Interviewer: The target is the metal-sulfur cluster assembly factor, with this sequence: MSTLSLPSEAEVREALKTVYDPEIGINIVDLGLIYDVEVQEAGLVDINMTLTTPGCPLSHVIGEQVREALEGMPGITDVKLNLVWTPSWNPTMMSEDAKMELGMDQY

The starting antibody Fv is: VH: QVQLQQSAAELARPGASVKMSCKASGYSPTPKYIHWIKQRPGQGLEWIGYIILDYGITEYNQKFRDKTTLTADKSSSTAYMQLSSLTSEDSAVYYCARWDVVLNLFLYWGQGTLVTVSA VL: QAVVTQESALTTSPGETVTLTCRSSTGAITDLHLPNWVQEKPDHLFTGLIGGHGFRAPGVPARFSGSLIGDKAALTITGAQTEDEAIYFCALRLGQHTVFGGGTKLTVL

Here is the predicted structure of the unmutated complex.
């Protein structure tokens, strides 16, 4: 049986930095939109993520880009993307770099 | 700082159309959601819809879908709203307001455009 | 059709704490409804005060705060001032649409 090393959760998060929120123009990791990443033994990546605004008209673009970013990683067999709303996203969840880029580094 | 400048008051006859403008000035790092809101005399505010000025993407309150057309000119940073088939029910002040997608509020408002429909 | 209800008028005095409320006919208001508050002063001067999640807009005095209380959204002015006399609207995201409340006229005597 062929075996491939599974990526770590950190490696998955790093790959997700290539996915940008089309409204804000900042990657979804630095925005704090990725709540949980689980890499399961069978190569399933299970992701809980949110959006900055419920009902964002551009949200479907993010989902496709997440799958594209991860499908090429060694050992990954499937991506399960769960859109969750608890806790609600707020600006304090952004990284310091994202806050600085948006002029919100005081929060 | 962002400012919204709206076009002058309109006087129109029933059955006519009017087109008003909302020019957004000032830098914003996020896309400009321009919302349109109606206020009739002695009444509250009614949400009409929005346009994302940067992309031309629209959303309408179904009540206003057959009444209104939202467009934008990205090069002049101007949003437009056209009201068609005017009746006395359309006499109101119409506001544009910028929704801030990070703070989630109607952060800046235009001064309003008064539309008066009379025979 | 969803209805958002506010007190029609409230009176307070300088230095007092006053709370304005916002209720939805569709049920309890949550953070996902993005309750936000707008002030209207004379000659149709509208400004945003409190955004979804209770964040104050830049330049809004700290005496203004937003919260959820029970099933309602609330705007609290701690230590009201005479310049706070205005009409206050709440707005909610309900489905794909925004619905405004009827507005509360606050008088400060």
């Amino acid at each position: 049986m062929s075996t491939l090393s599974l990526p770590s959760e950190a490696e998955v998060r790093e790959a997700l930095k290539t996915v940008y929120d089309p409204e804000i123009g900042i990657n979804i990791v630095d925005l704090g939109l990725i709540y949980d990443v689980e890499v399961q033994e069978a190569g399933l990546v299970d992701i809980n993520m949110t959006l900055t605004t419920p009902g964002c008209p551009l949200s479907h673009v993010i989902g496709e880009q997440v799958r594209e970013a991860l499908e090429g990683m060694p050992g990954i067999t499937d991506v399960k993307l769960n859109l969750v709303w608890t806790p609600s996203w707020n600006p304090t969840m952004m990284s310091e770099d994202a806050k600085m880029e948006l002029g919100m580094d005081q929060y | 700082q962002v400012q919204l400048q709206q076009s002058a008051a309109e006087l129109a006859r029933p059955g006519a159309s009017v087109k008003m403008s909302c020019k957004a000035s000032g830098y914003s790092p996020t896309p400009k959601y321009i919302h349109w809101i109606k206020q009739r005399p002695g009444q509250g505010l009614e949400w009409i819809g929005y346009i994302i000025l940067d992309y031309g993407i629209t959303e309408y309150n179904q009540k206003f879908r057959d009444k209104t057309t939202l467009t934008a000119d990205k090069s002049s940073s101007t949003a437009y709203m056209q009201l068609s088939s005017l009746t006395s029910e359309d006499s109101a002040v119409y506001y544009c307001a910028r929704w801030d997608v990070v703070l989630n509020l109607f952060l800046y408002w235009g001064q309003g455009t008064l539309v008066t429909v009379s025979a | 059709q969803a209805v958002v209800t506010q007190e029609s008028a409230l009176t307070t005095s300088p230095g007092e704490t006053v709370t304005l409320t916002c209720r939805s006919s569709t049920g309890a208001i949550t953070d996902l409804h993005l309750p936000n508050w707008v002030q209207e002063k004379p000659d149709h001067l509208f400004t945003g005060l409190i955004g979804g999640h209770g964040f104050r807009a830049p330049g809004v005095p700290a005496r203004f705060s937003g919260s959820l209380i029970g099933d309602k959204a609330a705007l609290t002015i701690t230590g009201a001032q005479t310049e706070d006399e205005a009409i206050y609207f709440c707005a909610l995201r309900l489905g794909q649409h925004t619905v405004f409340g009827g507005g509360t006229k606050l008088t400060v005597l």

Designer: Every structure and outcome here is a model's computed view of the interface, not a laboratory measurement.

Interviewer: The first round pairs H:P29I in CDR-H1 with L:F55H in CDR-L2, numbering each chain sequentially, with H: for heavy, L: for light and no prefix for the target. What happens?

Designer: The calculation disfavors it. H:Pro29 originally rests against Leu102, and L:Phe55 covers Asn90, Pro91, Thr92 and Tyr107. The smaller, more polar histidine may cover that patch less well, but the mutant has no reliable pose to show which mutation matters. The starting design remains our template.

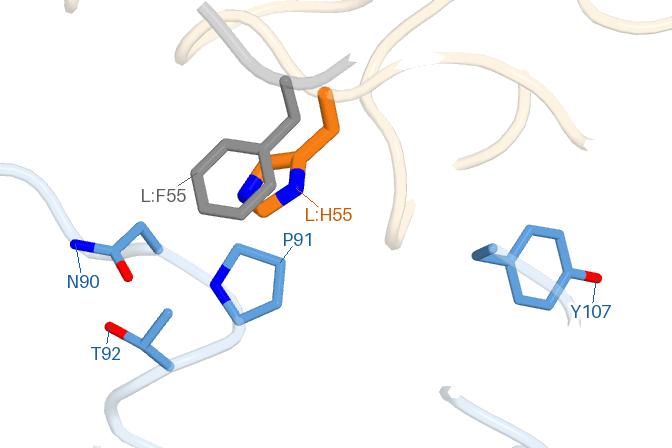
L:F55H beside Asn90, Pro91, Thr92 and Tyr107, with the old side chain gray, the new one orange and target residues blue. In every panel, a dashed line is a polar contact in that particular model; a bond that most other predictions lack is treated as absent in the text.

Interviewer: What about H:Y33F in CDR-H1 with H:Y50F in CDR-H2?

Designer: They are predicted to be tolerated, with no clear gain, so the template stays. Without its hydroxyl, H:Phe33 loses the hydrogen bond to Glu23 but still lies against it. Position H:50 loses a faint touch on Pro57. New packing, H:Thr30 on Ile24 and L:Gln96 on Pro57, may compensate.

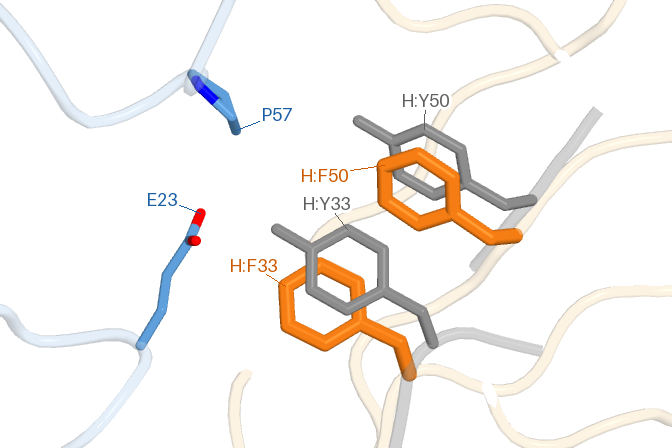
H:Y33F and H:Y50F with target Glu23 and Pro57.

Interviewer: And H:Y33F with L:L32I in CDR-L1?

Designer: That pair is expected to reduce affinity, and no dependable pose emerges. The template's L:Leu32 nestles against Pro54 and Trp85. Since H:Y33F was tolerated in the previous pairing, I suspect isoleucine's branch near the backbone fits that spot poorly.

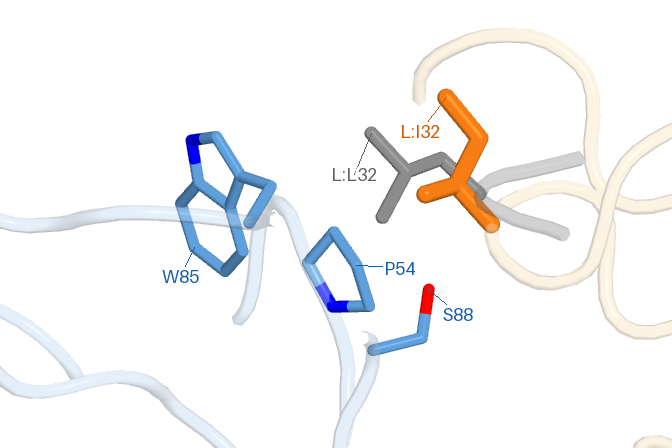
L:L32I near target Pro54, Trp85 and Ser88.

Interviewer: Next is L:L34I in CDR-L1 with L:F55S.

Designer: The prediction is that they are damaging, again with an uncertain pose. L:Leu34 normally contacts Pro54, and serine is too small to replace the L:Phe55 ring over Pro91 and its neighbors. Either mutation could be responsible.

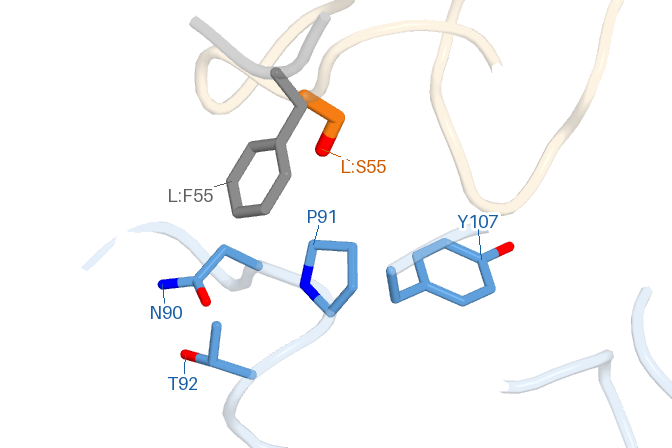
L:F55S beside target Asn90, Pro91, Thr92 and Tyr107.

Interviewer: How does H:V102Y in CDR-H3 do alone?

Designer: It is disfavored by the calculation. Valine tucks among Trp89, Pro91 and Met104, a nonpolar site that plausibly lacks room for tyrosine. That is only an inference, because the model cannot place this mutant with confidence.

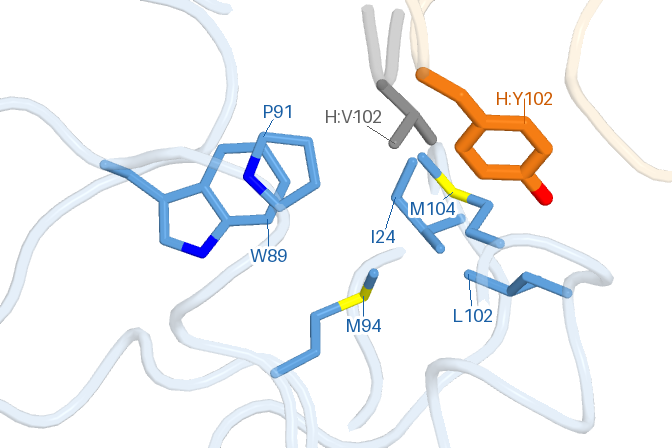
H:V102Y amid target Ile24, Trp89, Pro91, Met94, Leu102 and Met104.

Interviewer: What comes of H:W99R in CDR-H3 with L:R93W in CDR-L3?

Designer: Together they are expected to enhance affinity, and they become the template. L:Trp93 keeps arginine's hydrogen bond to the Pro54 backbone and also leans on Thr53, so a broad ring may suit this uncharged loop. Further packing appears: H:Val102 on Ile24, L:Leu34 on Thr53 and L:His53 on Pro91. Position H:99 has no stable target contact either way, though it could contribute indirectly.

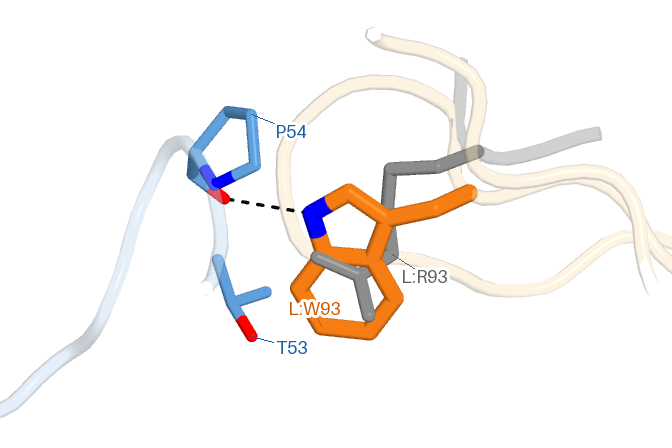
L:R93W with target Thr53 and Pro54.

Interviewer: Does L:Q96D, also in CDR-L3, change anything?

Designer: It is predicted to be neutral. Glutamine only grazes Gly55, and the shorter aspartate has no lasting contact. L:Leu34 also slips off Thr53, apparently at little cost. We keep the template.

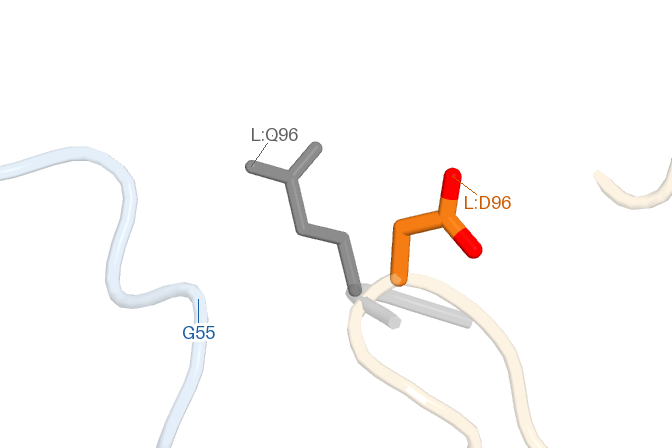
L:Q96D near target Gly55.

Interviewer: And H:P31V in CDR-H1?

Designer: The calculation strongly favors it, so it joins the template. Proline lies against Glu23 and Ile24. Valine keeps the Glu23 packing and adds a backbone-to-backbone hydrogen bond with that residue. Proline has no amide hydrogen to donate, so replacing it probably allows this pairing while the side chain stays compact. H:Thr30 now meets Ile24, and L:His53 bonds to the Thr52 backbone.

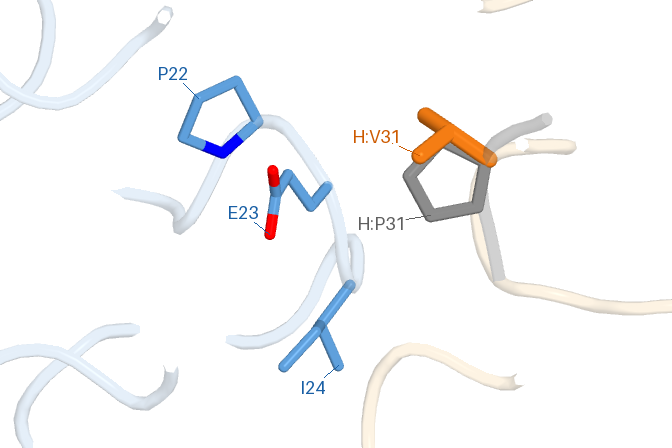
H:P31V beside target Pro22, Glu23 and Ile24.

Interviewer: Suppose that valine changes through H:V31F, alongside L:R56F in CDR-L2.

Designer: That is predicted to be severely damaging. H:Phe31 loses both the bond and the packing with Glu23, while H:Ile57 leaves Leu58 and L:His53 releases Thr52. Position L:56 keeps its backbone hydrogen bond to Tyr107. Bulk at H:31 is therefore the likelier cause, though this pair cannot prove it.

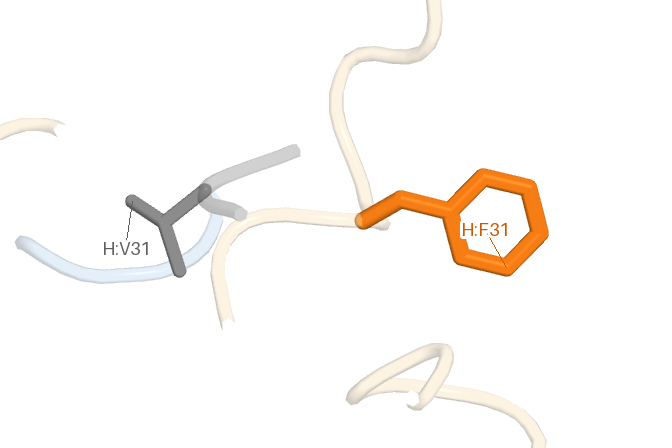
H:V31F, with the old binder overlaid on the new pose and no target residue near enough to draw.

Interviewer: How about L:L32F with L:F55P?

Designer: I expect reduced affinity from the prediction. L:Phe32 still contacts Pro54 and Trp85, but L:Pro55 reaches only Pro91 and Tyr107, giving up Asn90 and Thr92. Nearby, L:His53 loses its hold on Trp89 and Thr52. New contacts, H:Asn104 with the Thr52 backbone and L:Asp31 with Ser88, apparently do not make up for that.

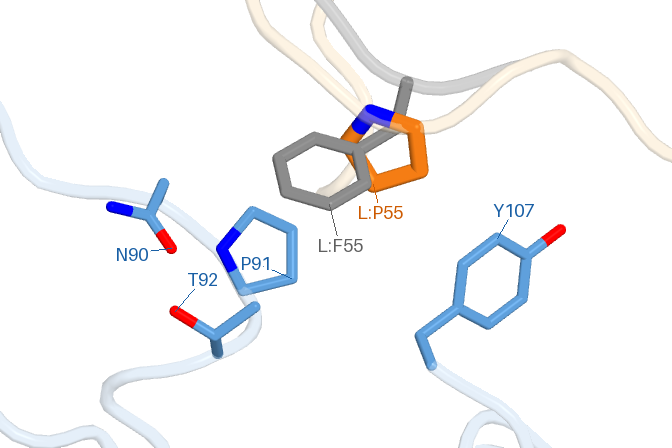
L:F55P with target Asn90, Pro91, Thr92 and Tyr107.

Interviewer: What does H:V31R do by itself?

Designer: It is disfavored, even though the modelled arginine preserves valine's contacts with Glu23 and adds a hydrogen bond to the Pro22 backbone. H:Ile57 loses Leu58, and the Thr52 backbone bonds to H:Asn104 instead of L:His53. As with phenylalanine, a large side chain here may shift the rest of the interface.

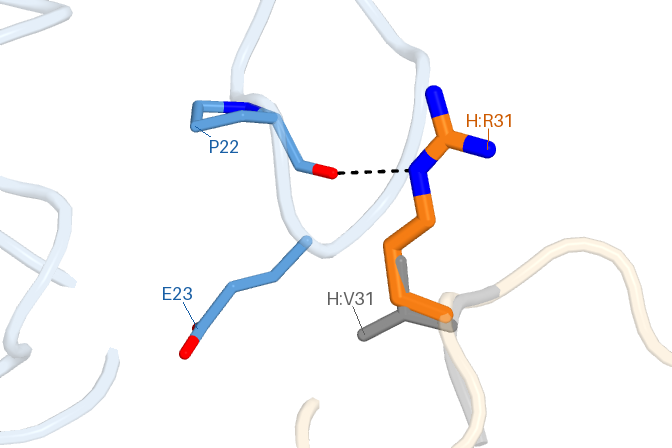
H:V31R beside target Pro22 and Glu23.

Interviewer: Now take H:V101N in CDR-H3 with L:G95R in CDR-L3.

Designer: The computed outcome is essentially unchanged, and so is the template. Where valine only brushes the target, H:Asn101 hydrogen bonds to Glu23, packs against Ile24 and makes a backbone bond to Thr52. But CDR-H1 rearranges: H:Pro29 leaves Leu102, H:Thr30 moves from Ile24 to Glu23, and H:Val31 switches its backbone bond to Pro22. Gains and losses seem to cancel. Position L:95 makes no consistent contact before or after.

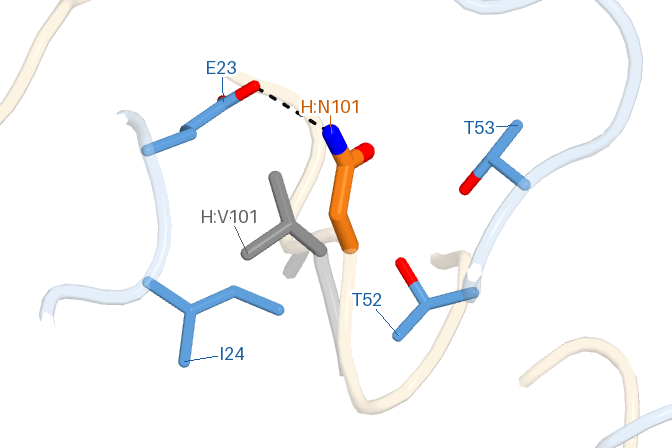
H:V101N among target Glu23, Ile24, Thr52 and Thr53.

Interviewer: What is the verdict on H:Y55D in CDR-H2?

Designer: It is expected to reduce affinity sharply. Tyrosine hydrogen bonds to the Pro22 backbone and rests against Leu58, whereas aspartate loses the bond and scarcely reaches the leucine. H:Ile57 comes off Leu58 too. The site seems to need tyrosine's length and ring, and a negative charge near Glu23 may also be unwelcome.

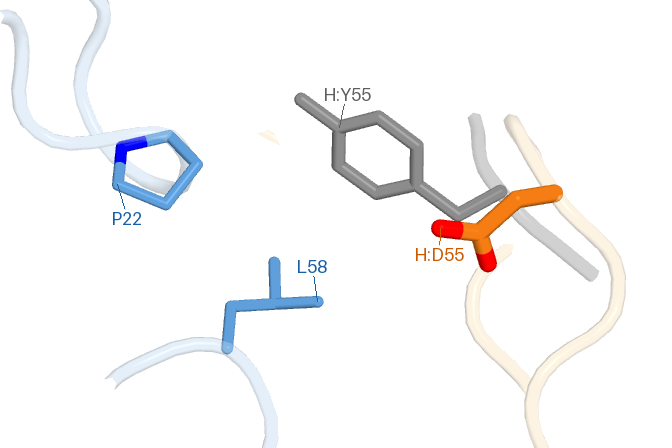
H:Y55D with target Pro22 and Leu58.

Interviewer: How do H:Y50F and L:L32F fare together?

Designer: The calculation disfavors them. Position H:50 again loses its slight touch on Pro57, a change tolerated on an earlier template. L:Phe32 retains leucine's partners, Pro54 and Trp85, but neighboring L:Asp31 loses a hydrogen bond to Ser88, while H:Asn104 gains one to Thr52. The larger ring may disturb CDR-L1.

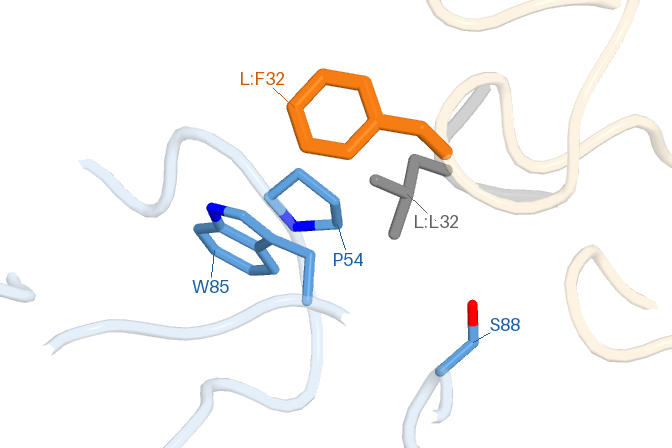
L:L32F near target Pro54, Trp85 and Ser88.

Interviewer: And L:L32F with L:F55Y?

Designer: This is predicted to be damaging, and the contacts do not explain why. L:Phe32 keeps Pro54 and Trp85, while L:Tyr55 keeps all of phenylalanine's packing and adds a hydrogen bond to Asn90. With L:L32F present, we cannot judge tyrosine separately.

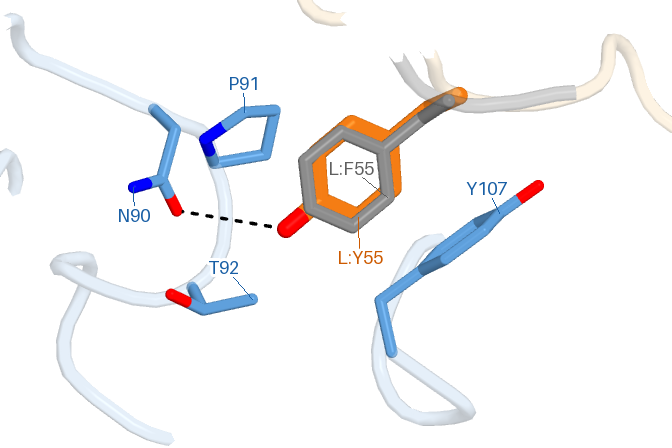
L:F55Y beside target Asn90, Pro91, Thr92 and Tyr107.

Interviewer: What if L:L32F comes with H:Y33W?

Designer: Predicted affinity falls. H:Trp33 maintains tyrosine's bond and packing with Glu23 and extends to Cys56 and Pro57. L:Phe32 holds the same partners as before, but L:Asp31 and L:His53 lose their bonds to Ser88 and Thr52. Every pairing with L:L32F so far is disfavored, which casts suspicion on it, although it never appears alone.

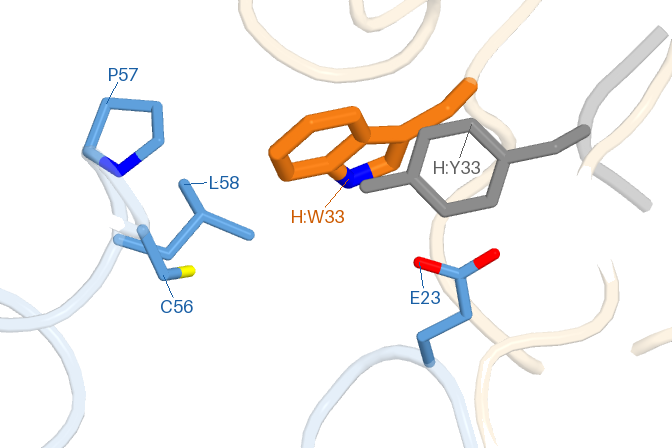
H:Y33W with target Glu23, Cys56, Pro57 and Leu58.

Interviewer: How does L:L34Q with L:T98W in CDR-L3 turn out?

Designer: The pair is predicted to be advantageous and forms the new template. L:Gln34 keeps leucine's contact with Pro54 but not Thr53, and position L:98 has no steady contact as either residue. H:Asn104 trades its hydrogen bond to Thr53 for packing, L:Trp93 loses its Pro54 bond but gains Gly55, and L:Asp31 settles against Ser88. The loops may fit more snugly, but these contacts neither clearly explain the gain nor assign it to one mutation.

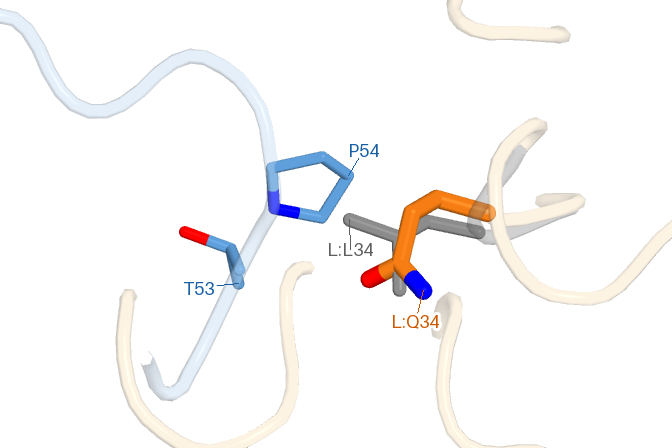
L:L34Q beside target Thr53 and Pro54.

Interviewer: What about H:Y50N with L:A57Y in CDR-L2?

Designer: They are heavily disfavored by the calculation, so the template stands. H:Asn50 loses the marginal Pro57 contact, and L:Tyr57 skims Tyr107 just as alanine does. Elsewhere, H:Tyr55 stops packing on Pro22 and H:Val102 on Pro91. The ring at H:50 may support the binding loops, but the direct contacts cannot account for so large a drop.

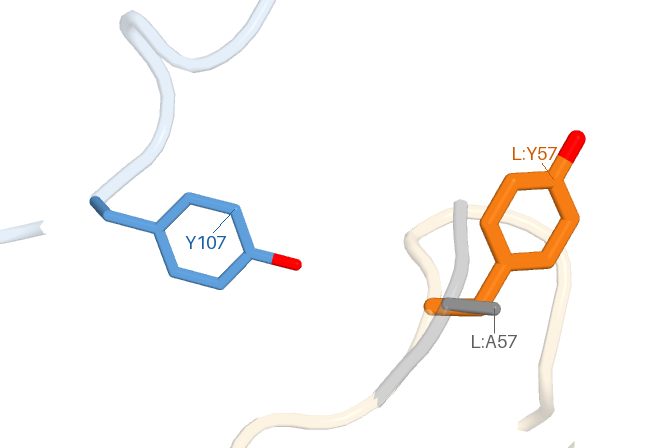
L:A57Y near target Tyr107.

Interviewer: Which design is best overall?

Designer: The one carrying H:P31V, H:W99R, L:L34Q, L:R93W and L:T98W. The calculation favors it far above the start and is confident in its interface. Its sequence is: VH: QVQLQQSAAELARPGASVKMSCKASGYSPTVKYIHWIKQRPGQGLEWIGYIILDYGITEYNQKFRDKTTLTADKSSSTAYMQLSSLTSEDSAVYYCARRDVVLNLFLYWGQGTLVTVSA VL: QAVVTQESALTTSPGETVTLTCRSSTGAITDLHQPNWVQEKPDHLFTGLIGGHGFRAPGVPARFSGSLIGDKAALTITGAQTEDEAIYFCALWLGQHWVFGGGTKLTVL

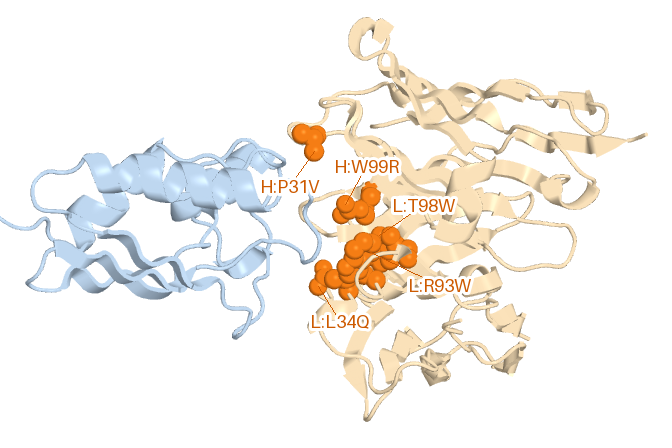
The final complex, with the target pale blue, the binder pale orange and side chains that differ from the start as orange spheres.

Interviewer: So what does this target want from a binder?

Designer: Along Pro22, Glu23 and Ile24, the predictions favor a compact residue with a free backbone amide at H:31, such as valine, and tyrosine at H:55, which joins H:Ile57 against Leu58. An aromatic ring at H:33 covers Glu23, though its hydroxyl seems optional.

Around Pro91, they favor a small hydrophobic residue at H:102 and phenylalanine at L:55, with L:His53 bonding to the target backbone and H:Leu103 against Met104. Around Pro54, they favor leucine at L:32, tryptophan at L:93 and glutamine at L:34, although the latter two arrive with H:Arg99 and L:Trp98, which may share the credit.

They argue against bulk at H:31 or H:102 and aspartate at H:55. Less certainly, since the evidence comes from pairs, they discourage replacing L:Leu32, shrinking L:Phe55 or removing the ring at H:50. An added hydrogen bond is no guarantee of better predicted binding, especially when contacts elsewhere are lost.